Nanobody variants against a Halobacteriales LppX_LprAFG lipoprotein

Target, the LppX_LprAFG lipoprotein: MVLVALVLTSGCSFLGGDATPTEPDESPTATSTPTTSPTVTPTATPSEYPAGYSDSGVTDAETALSTHVDTLVDRQSFVVDINGSVAAGNGTRALRQLQSIDVDDERGIVAVNGTSGVERVTYFADGKRYLRVDPPGENNTRYNVTNATLEPRGFAGGGFLAPILTNVTFGGANETETENGTFYAYRSTEVDRSVFPTLFGPSVNPENVTRFEAGIVVDESGIVRRASYQAFVDRGDEQLFVRLDLRTYGIDEATISPPTWLDEAEAQS

Starting nanobody, numbered sequentially along the chain: QLQLVESGGGLVQAGGSMRLSCAASRNIRDYIMGWHRQAPGKQRELVAKIANKFTIYADSVKGRFTISRDNTKNTVYLQMNSLKVEDTAVYYCAADNPGTIDPYWGQGTQVTVSS

The two are predicted to dock like this:
């Protein structure tokens, strides 16, 4: 799976491609539905740390990922907001993928602004997928409408999180109490460098990536509230600074207004 | 915890120059450092960011302001030239890296540009 090709390619990445977002790799361990049981009186003290995490790092990446996704899709609504930047000697290019879903109303919207300047909006409602694409340069908006089922799991950012949780080694937790609860912050200590083409683009040579850093902030329920990574990437005659940042917010608060262009999209399809 | 302390603000005539400093309590090498400002009645806005050697500026200050850092002194600077009355604001230093929930902020320093 190619998560992001922000740095080195145009038009082929999760964030800049014209492909529909792929559903995240799920840990298909069916979360055991409690099938029974009269449960013995619980004697265990709940873990102080969210599932898949400990005081010394991420202990079970599959559990951390599945808990994040499963917890989010059980909420009424949420936003996953992915921001990236590529800085070079002569300027900075930005990208954004904003994913908003109202699970209860079965509506979702994904807005992508890629580094090439292509803007893409995908709206899901009433068993349909409405696509708007604005290519860079000339005002040549294109629309497409197809039948599609909204899949809430695809809005949780699992494709962004999975390679980080699986391939980065994190150090000990830093706990922060806020009026919104306790957050657990983890910073990278090591990384499996074979993940760099996934994180920075399929053409990236891992040997050309330096000063890699990643971080995860998770709340008490196991929702990842922030995940980010950054590095320097050498590309022969220039060095780039690349940073990507995922944030989760708007839980039970996000609302989605239908786009104003839906009638036009239907007329052209 | 990272603490940030701004200094160097004050009163300056339009067309003048001023240099702000932000002293950090710990090593800032791996942080994206930035300056933001908040004018009366307005929201806080980005002025400049620096990540290692890479810099980003708001359009309104490009060509007039320069952000720089001295990692040996754990200090970030904002050199402000050709100041305008509309540059009047409280200027805040910020630091961010992977693994924080929110950026660290300084207390702010007032810059007043008189005509």
């Amino acid at each position: 799976m190619v998560l992001v090709a922000l740095v080195l390619t145009s038009g082929c990445s999760f964030l800049g491609g014209d492909a529909t977002p792929t559903e995240p790799d799920e840990s298909p361990t069916a979360t055991s539905t409690p099938t029974t049981s009269p449960t013995v009186t619980p004697t265990a003290t709940p873990s102080e740390y969210p599932a898949g995490y400990s005081d010394s790092g991420v202990t079970d990446a599959e559990t951390a990922l599945s808990t994040h996704v499963d917890t989010l899709v059980d909420r009424q609504s949420f936003v996953v907001d992915i921001n990236g930047s590529v800085a070079a000697g002569n300027g900075t290019r930005a990208l954004r993928q904003l994913q908003s879903i109202d699970v209860d109303d079965e509506r979702g919207i994904v807005a992508v602004n890629g580094t090439s300047g292509v803007e893409r909006v995908t709206y899901f409602a009433d068993g349909k997928r409405y696509l708007r694409v604005d290519p860079p340069g000339e005002n040549n908006t294109r629309y497409n409408v197809t039948n599609a089922t909204l899949e809430p799991r695809g809005f949780a950012g699992g494709g962004f999180l999975a390679p980080i949780l699986t391939n980065v080694t994190f150090g000990g937790a830093n706990e922060t109490e806020t009026e919104n609860g306790t957050f657990y912050a983890y910073r990278s200590t090591e990384v499996d460098r074979s993940v760099f083409p996934t994180l920075f683009g399929p053409s990236v040579n891992p040997e050309n990536v330096t000063r890699f850093e990643a971080g995860i902030v998770v709340d008490e329920s196991g929702i990842v509230r922030r995940a980010s990574y950054q590095a320097f990437v050498d590309r022969g005659d220039e060095q780039l600074f690349v940073r990507l940042d995922l944030r989760t917010y708007g839980i039970d608060e996000a609302t989605i207004s239908p786009p104003t262009w839906l009638d036009e999209a239907e007329a052209q399809s | 915890q990272l603490q940030l302390v701004e200094s160097g603000g004050g009163l300056v005539q339009a067309g003048g120059s001023m240099r702000l400093s932000c002293a950090a309590s710990r090593n800032i090498r791996d942080y994206i450092m930035g300056w933001h400002r908040q004018a009366p009645g307005k929201q806080r806005e980005l002025v400049a960011k620096i990540a290692n050697k890479f810099t980003i500026y708001a359009d309104s200050v490009k060509g007039r302001f320069t952000i720089s850092r001295d990692n040996t002194k754990n200090t970030v600077y904002l050199q402000m030239n050709s100041l305008k009355v509309e540059d009047t604001a409280v200027y805040y230093c910020a630091a961010d890296n992977p693994g924080t929930i929110d950026p660290y902020w300084g207390q702010g320093t007032q810059v007043t540009v008189s005509s």

All structures and binding outcomes below come from computed models of the complex, not from measurements.

1. Y31D in CDR1 and A51F in CDR2 together left predicted binding about the same. Neither tyrosine nor aspartate at binder position 31 made a lasting contact with the target. A51 had rested against target F241, whereas the larger phenylalanine lay against target R211 and F232 instead. It may have simply traded one contact surface for another, although the two mutations were not separated. The starting design was retained.

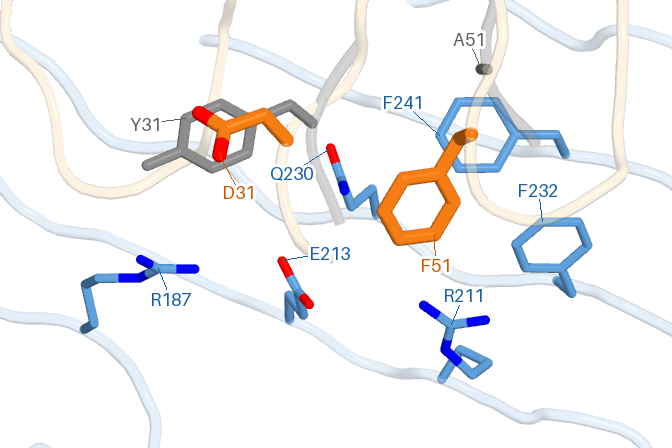
A51F and Y31D with target R211, F232 and F241, showing old side chains in gray, new ones in orange and target residues in blue. These views use one predicted model apiece and draw its polar contacts as dashes; the text counts only contacts that most of the models share.

2. With I56E in CDR2 and I101L in CDR3, the modelled interaction got stronger. Glutamate at 56 touched target T92, as isoleucine had. Leucine at 101 kept the hydrophobic contact with target strand residues F183 and V217 and the backbone hydrogen bond to target R247, while binder T100 lost a hydrogen bond to target R226. These contacts did not explain the gain, and neither mutation could be credited alone. Both were carried forward.

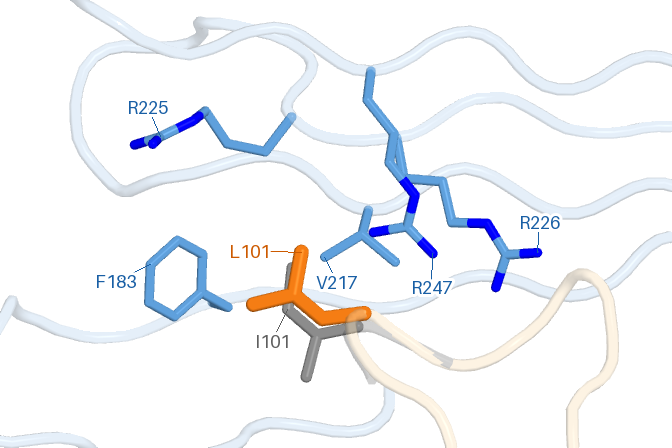
I101L beside target F183, V217 and R247.

3. D96E, in CDR3, made no appreciable difference to predicted binding. Like aspartate, the longer glutamate formed salt bridges with target R226 and R243, so keeping the charge probably mattered more than its exact reach. Elsewhere, binder T100 regained its hydrogen bond to R226 and L101 reached target R225, but binder P98 left target S228 and binder K49 came near the similarly charged R243. D96 was kept.

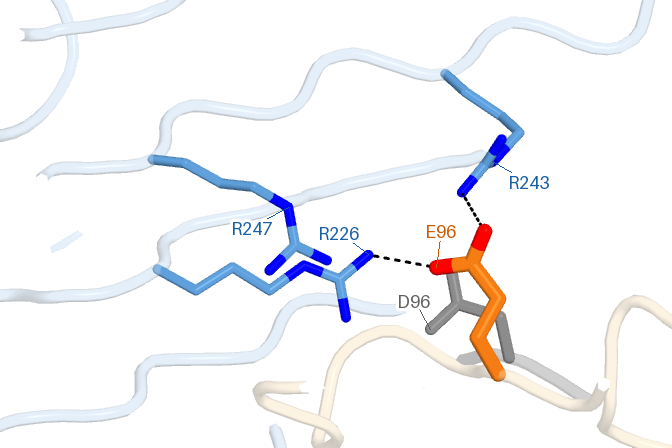
D96E with target R226, R243 and R247.

4. The L101T variant was predicted to bind worse than the best design so far. Threonine still met target F183 and V217, but the backbone hydrogen bond to target R247 disappeared. Binder N97 also lost its backbone hydrogen bond to target R226, and binder F54 and E56 lost contact with target Q239 and T92, respectively. A smaller, more polar side chain may have anchored CDR3 less well on this hydrophobic patch.

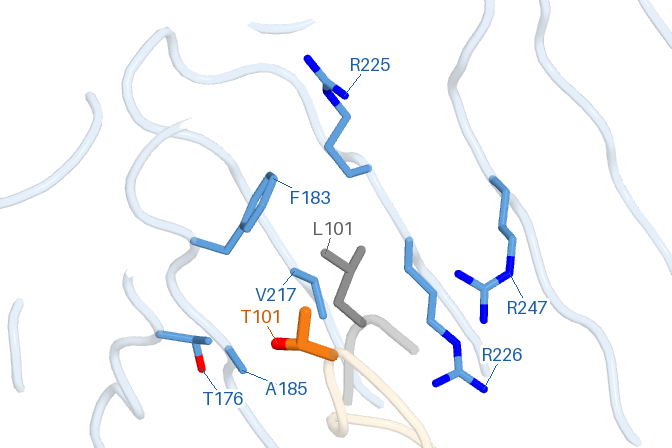
L101T among target F183, V217, R226 and R247.

5. N52V, in CDR2, made the modelled interaction far weaker. Asparagine had lain against the ring of target F232. With valine, the nanobody could not be placed reliably, so there were no new contacts to read. Although a hydrophobic group might seem suited to an aromatic neighbour, the loop may have depended on asparagine's polarity or backbone preferences.

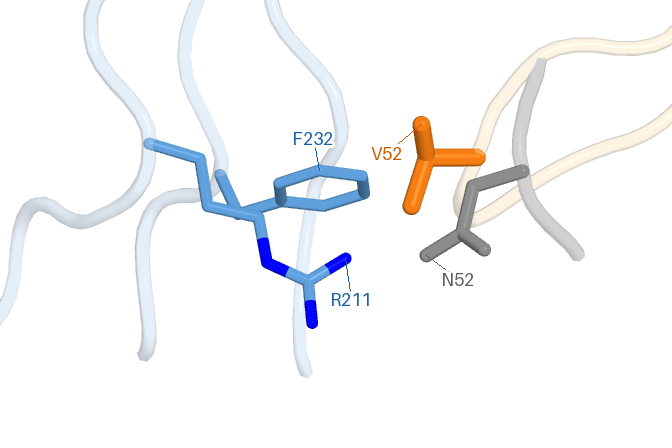
N52V laid onto the earlier design's pose, near target R211 and F232.

6. Predicted binding was far worse with F54T. This CDR2 phenylalanine had covered a broad target surface formed by A87, A88, F232, Q239, L240 and F241, and the threonine variant had no dependable binding mode. A small hydroxyl-bearing side chain probably could not replace the ring across this largely nonpolar patch.

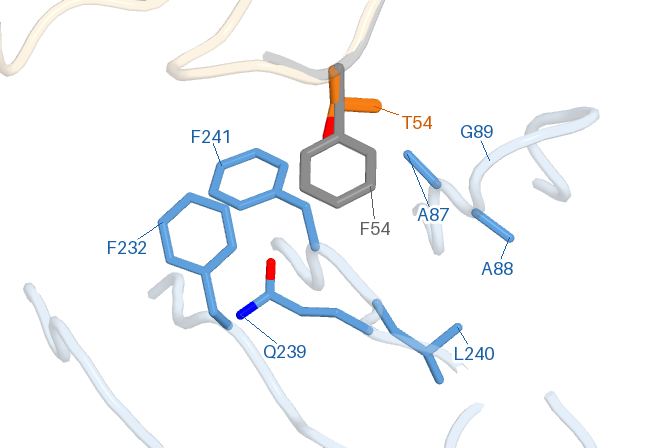
F54T superimposed on the earlier design's pose, with target A87, A88, F232, L240 and F241.

7. The N52R variant was predicted to bind far worse. The contact between asparagine and target F232 gave way to an uncertain placement of the whole nanobody. Arginine is long and charged, whereas valine is short and nonpolar, so their similar outcomes suggested that the site needed something particular to asparagine, perhaps its compact, neutral amide.

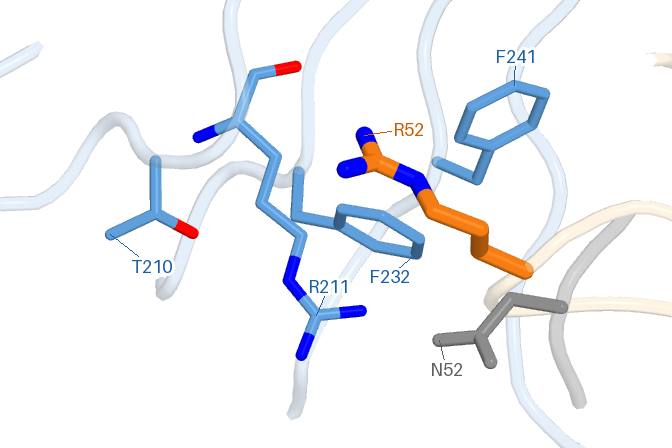
N52R laid onto the earlier design's pose, beside target R211, F232 and F241.

8. L101F weakened the modelled interaction. Phenylalanine remained against target F183 and V217 but, like threonine, gave up the backbone hydrogen bond to target R247. Hydrophobicity alone therefore seemed insufficient. Leucine's size and shape may have let it cover the patch while leaving the main chain positioned to bond, and L101 was retained.

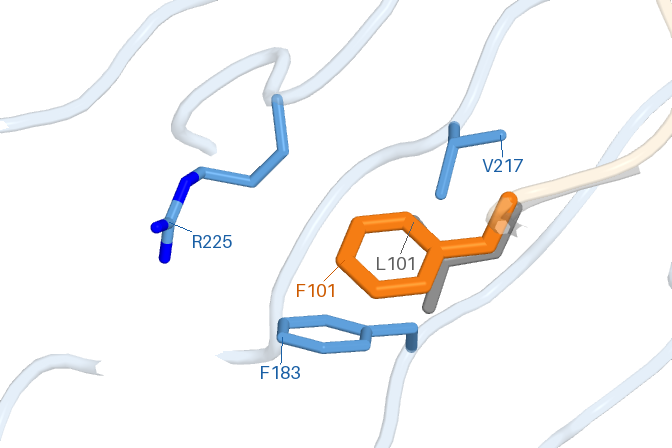
L101F with target F183, V217 and R225, the old binder laid onto the new pose.

9. With P98K in CDR3, the modelled interaction became far weaker. Proline had nestled against target strand residues E213, A214, S228 and Q230, and no trustworthy complex emerged with lysine. Any attraction to the acidic E213 apparently could not make up for losing a compact ring that also restrains the loop backbone.

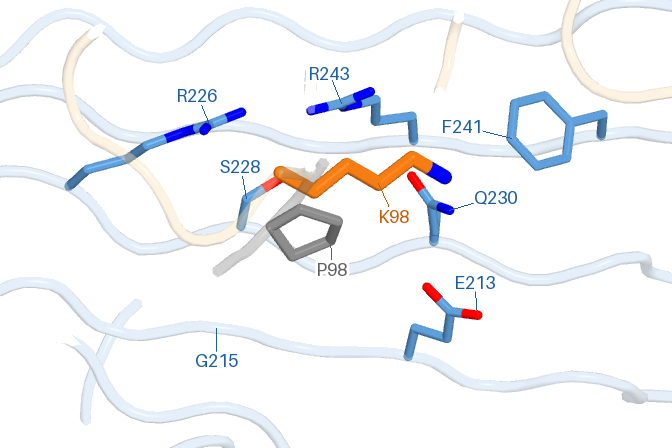
P98K overlaid on the earlier design's pose, with target E213, S228 and Q230.

10. D96W gave far worse predicted binding. Aspartate had paired with target R226 and R243, while the tryptophan variant found no convincing position on the target. Since glutamate had been tolerated, loss of the negative charge was a likely cause, though the bulk of the indole could also have contributed.

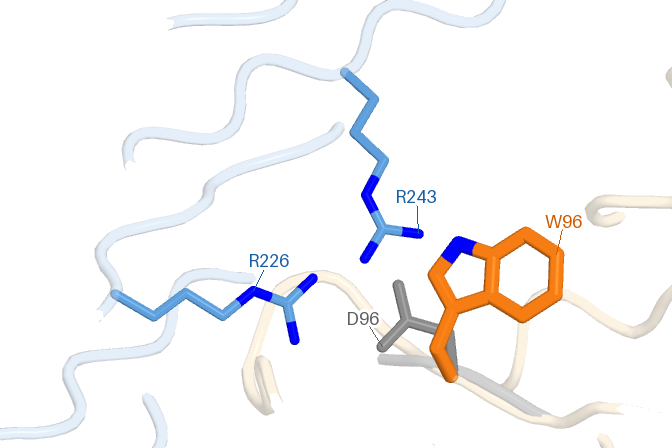
D96W laid onto the earlier design's pose, next to target R226 and R243.

11. The modelled interaction got weaker with T100Y, in CDR3. Tyrosine preserved threonine's backbone hydrogen bond to target R226 and added no contact of its own. Binder N97 gained a hydrogen bond to target E213 and L101 reached target R225, while P98 lost contact with E213. The large ring may have shifted the loop, but these mixed changes did not clearly explain the decline.

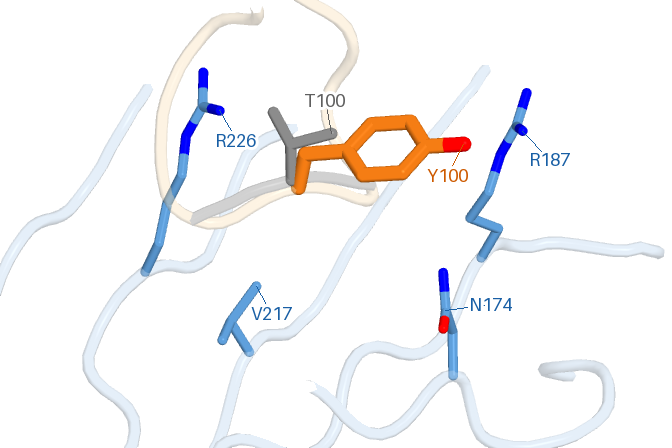
T100Y with target N174, R187, V217 and R226.

12. For D102P, also in CDR3, binding was predicted to be far worse. Aspartate had only grazed target R247, yet the proline variant could not be positioned with any certainty. So slight a contact did not account for the loss. Proline restricts the backbone and removes its amide hydrogen, which may have distorted the loop beside binder L101.

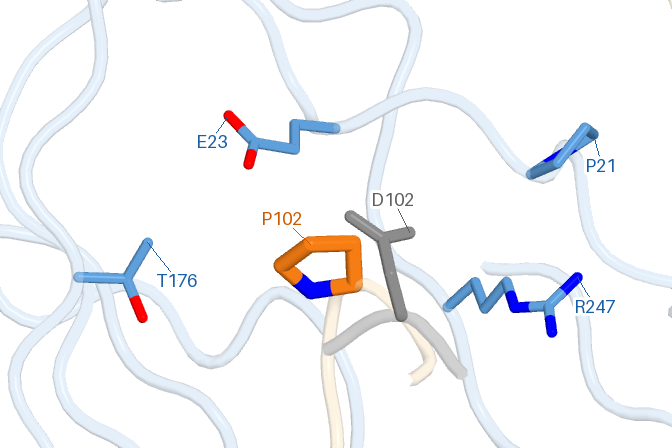
D102P with target P21, E23, T176 and R247.

13. D30N, in CDR1, strengthened the modelled interaction. In the best design so far, aspartate had sat close to target E213, another negative charge. Asparagine lay against E213, hydrogen-bonded to it and to target R211, and made a backbone hydrogen bond to target Q230. Binder N97 also gained a hydrogen bond to target R187. The neutral amide probably relieved repulsion while supplying a hydrogen-bond donor at almost the same size. D30N was carried forward.

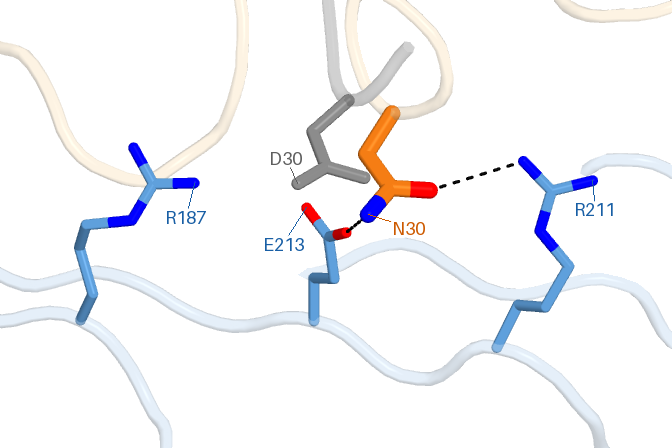
D30N with target R187, R211 and E213.

14. Combining N52L with L101Q produced a far weaker modelled interaction. N52 had contacted target F232, and L101 had covered target F183 and V217 while bonding through the backbone to R247. The variant yielded no reliable complex. Earlier replacements of both N52 and L101 had been unfavorable, so either the lost asparagine or the polar glutamine on a hydrophobic patch could have been responsible.

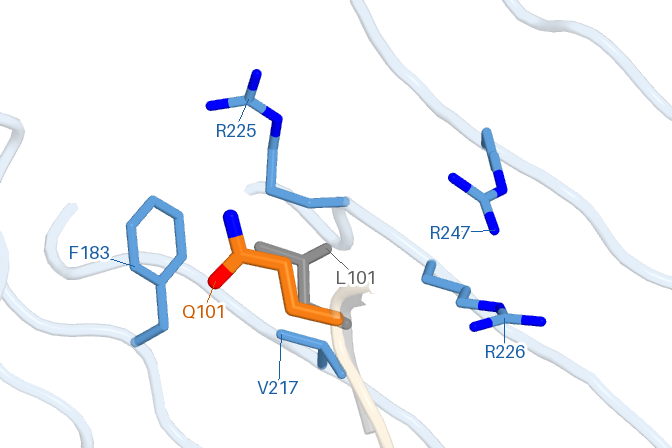
L101Q beside target F183, V217 and R247.

15. The variant carrying I32Y and N52R was predicted to bind far worse than the best design so far. I32, in CDR1, had leaned on target F241 and R243, and N52 on target F232, but the variant's orientation was unresolved. N52R alone had already caused a large loss, so this result said little about tyrosine at 32.

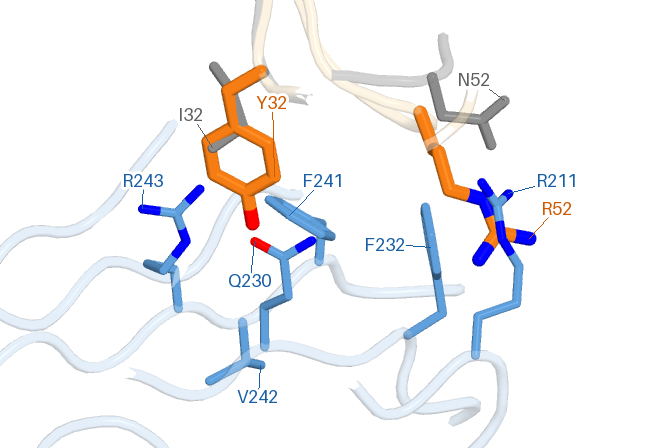
I32Y and N52R laid onto the earlier design's pose, with target F232, F241 and R243.

16. E56R together with D96L made predicted binding far worse. E56 had been only in marginal contact with target T92, whereas D96 had formed salt bridges with target R226 and R243. No credible arrangement remained. Removing the acid at 96 was the likelier cause, in keeping with D96W, but an effect of arginine at 56 could not be excluded.

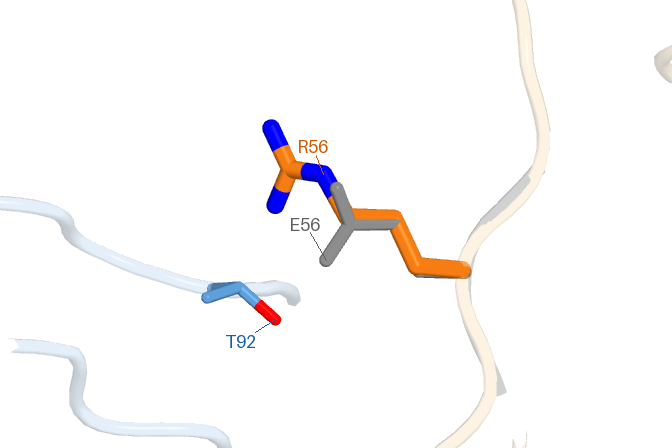
E56R superimposed on the earlier design's pose, near target T92.

17. With A51I, in CDR2, the modelled interaction became far stronger. Alanine had reached only target F241, while isoleucine engaged both F232 and F241, and binder F54 regained contact with target L240. The branched aliphatic side chain probably filled space beside these aromatic rings. Phenylalanine, tried alongside Y31D on the starting design, had reached F232 but lost F241, suggesting that fit mattered more than size. A51I was kept.

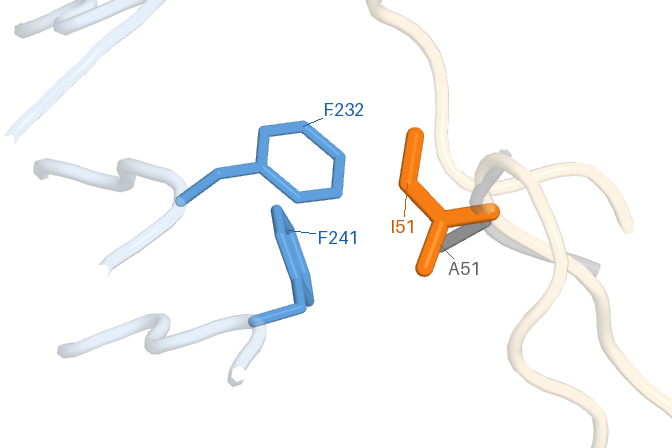
A51I beside target F232 and F241.

The best design overall carried D30N, A51I, I56E and I101L, and was predicted to bind far better than the start, with a confidently modelled interface.

Final sequence: QLQLVESGGGLVQAGGSMRLSCAASRNIRNYIMGWHRQAPGKQRELVAKIINKFTEYADSVKGRFTISRDNTKNTVYLQMNSLKVEDTAVYYCAADNPGTLDPYWGQGTQVTVSS

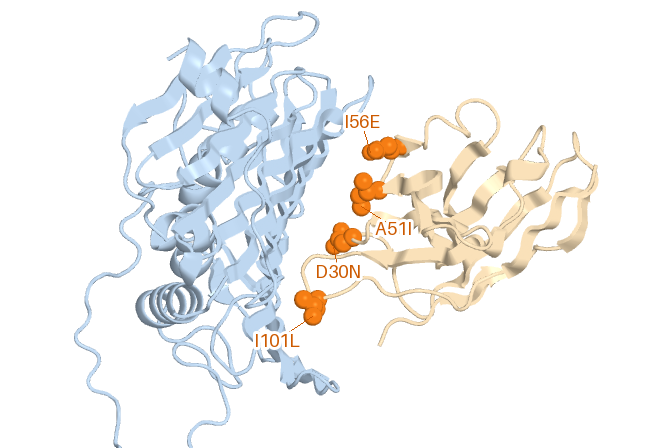
The whole final complex, with the target in pale blue, the binder in pale orange and side chains that differ from the start as orange spheres.

Around target F232 and F241, the predictions favored close nonpolar packing, with isoleucine at binder position 51 and phenylalanine at 54. Binder I32 also met this patch but was never varied alone. Asparagine was preferred at 52, where every variant with a replacement fared far worse. Beside target E213, a neutral amide at binder position 30 was favored over an acid.

In CDR3, the models favored an acid at 96, either aspartate or glutamate, facing target R226 and R243. They also favored proline at 98 against the target strands, and a medium-sized aliphatic residue such as leucine at 101, covering target F183 and V217 with the backbone hydrogen bond to R247 intact. Binder E56 had no steady contact in the final complex, and its contribution remained uncertain.

The predictions argued against removing the charge at binder position 96, the ring at 54 or the proline at 98, and against tyrosine at 100, a small polar or aromatic residue at 101, and proline at 102.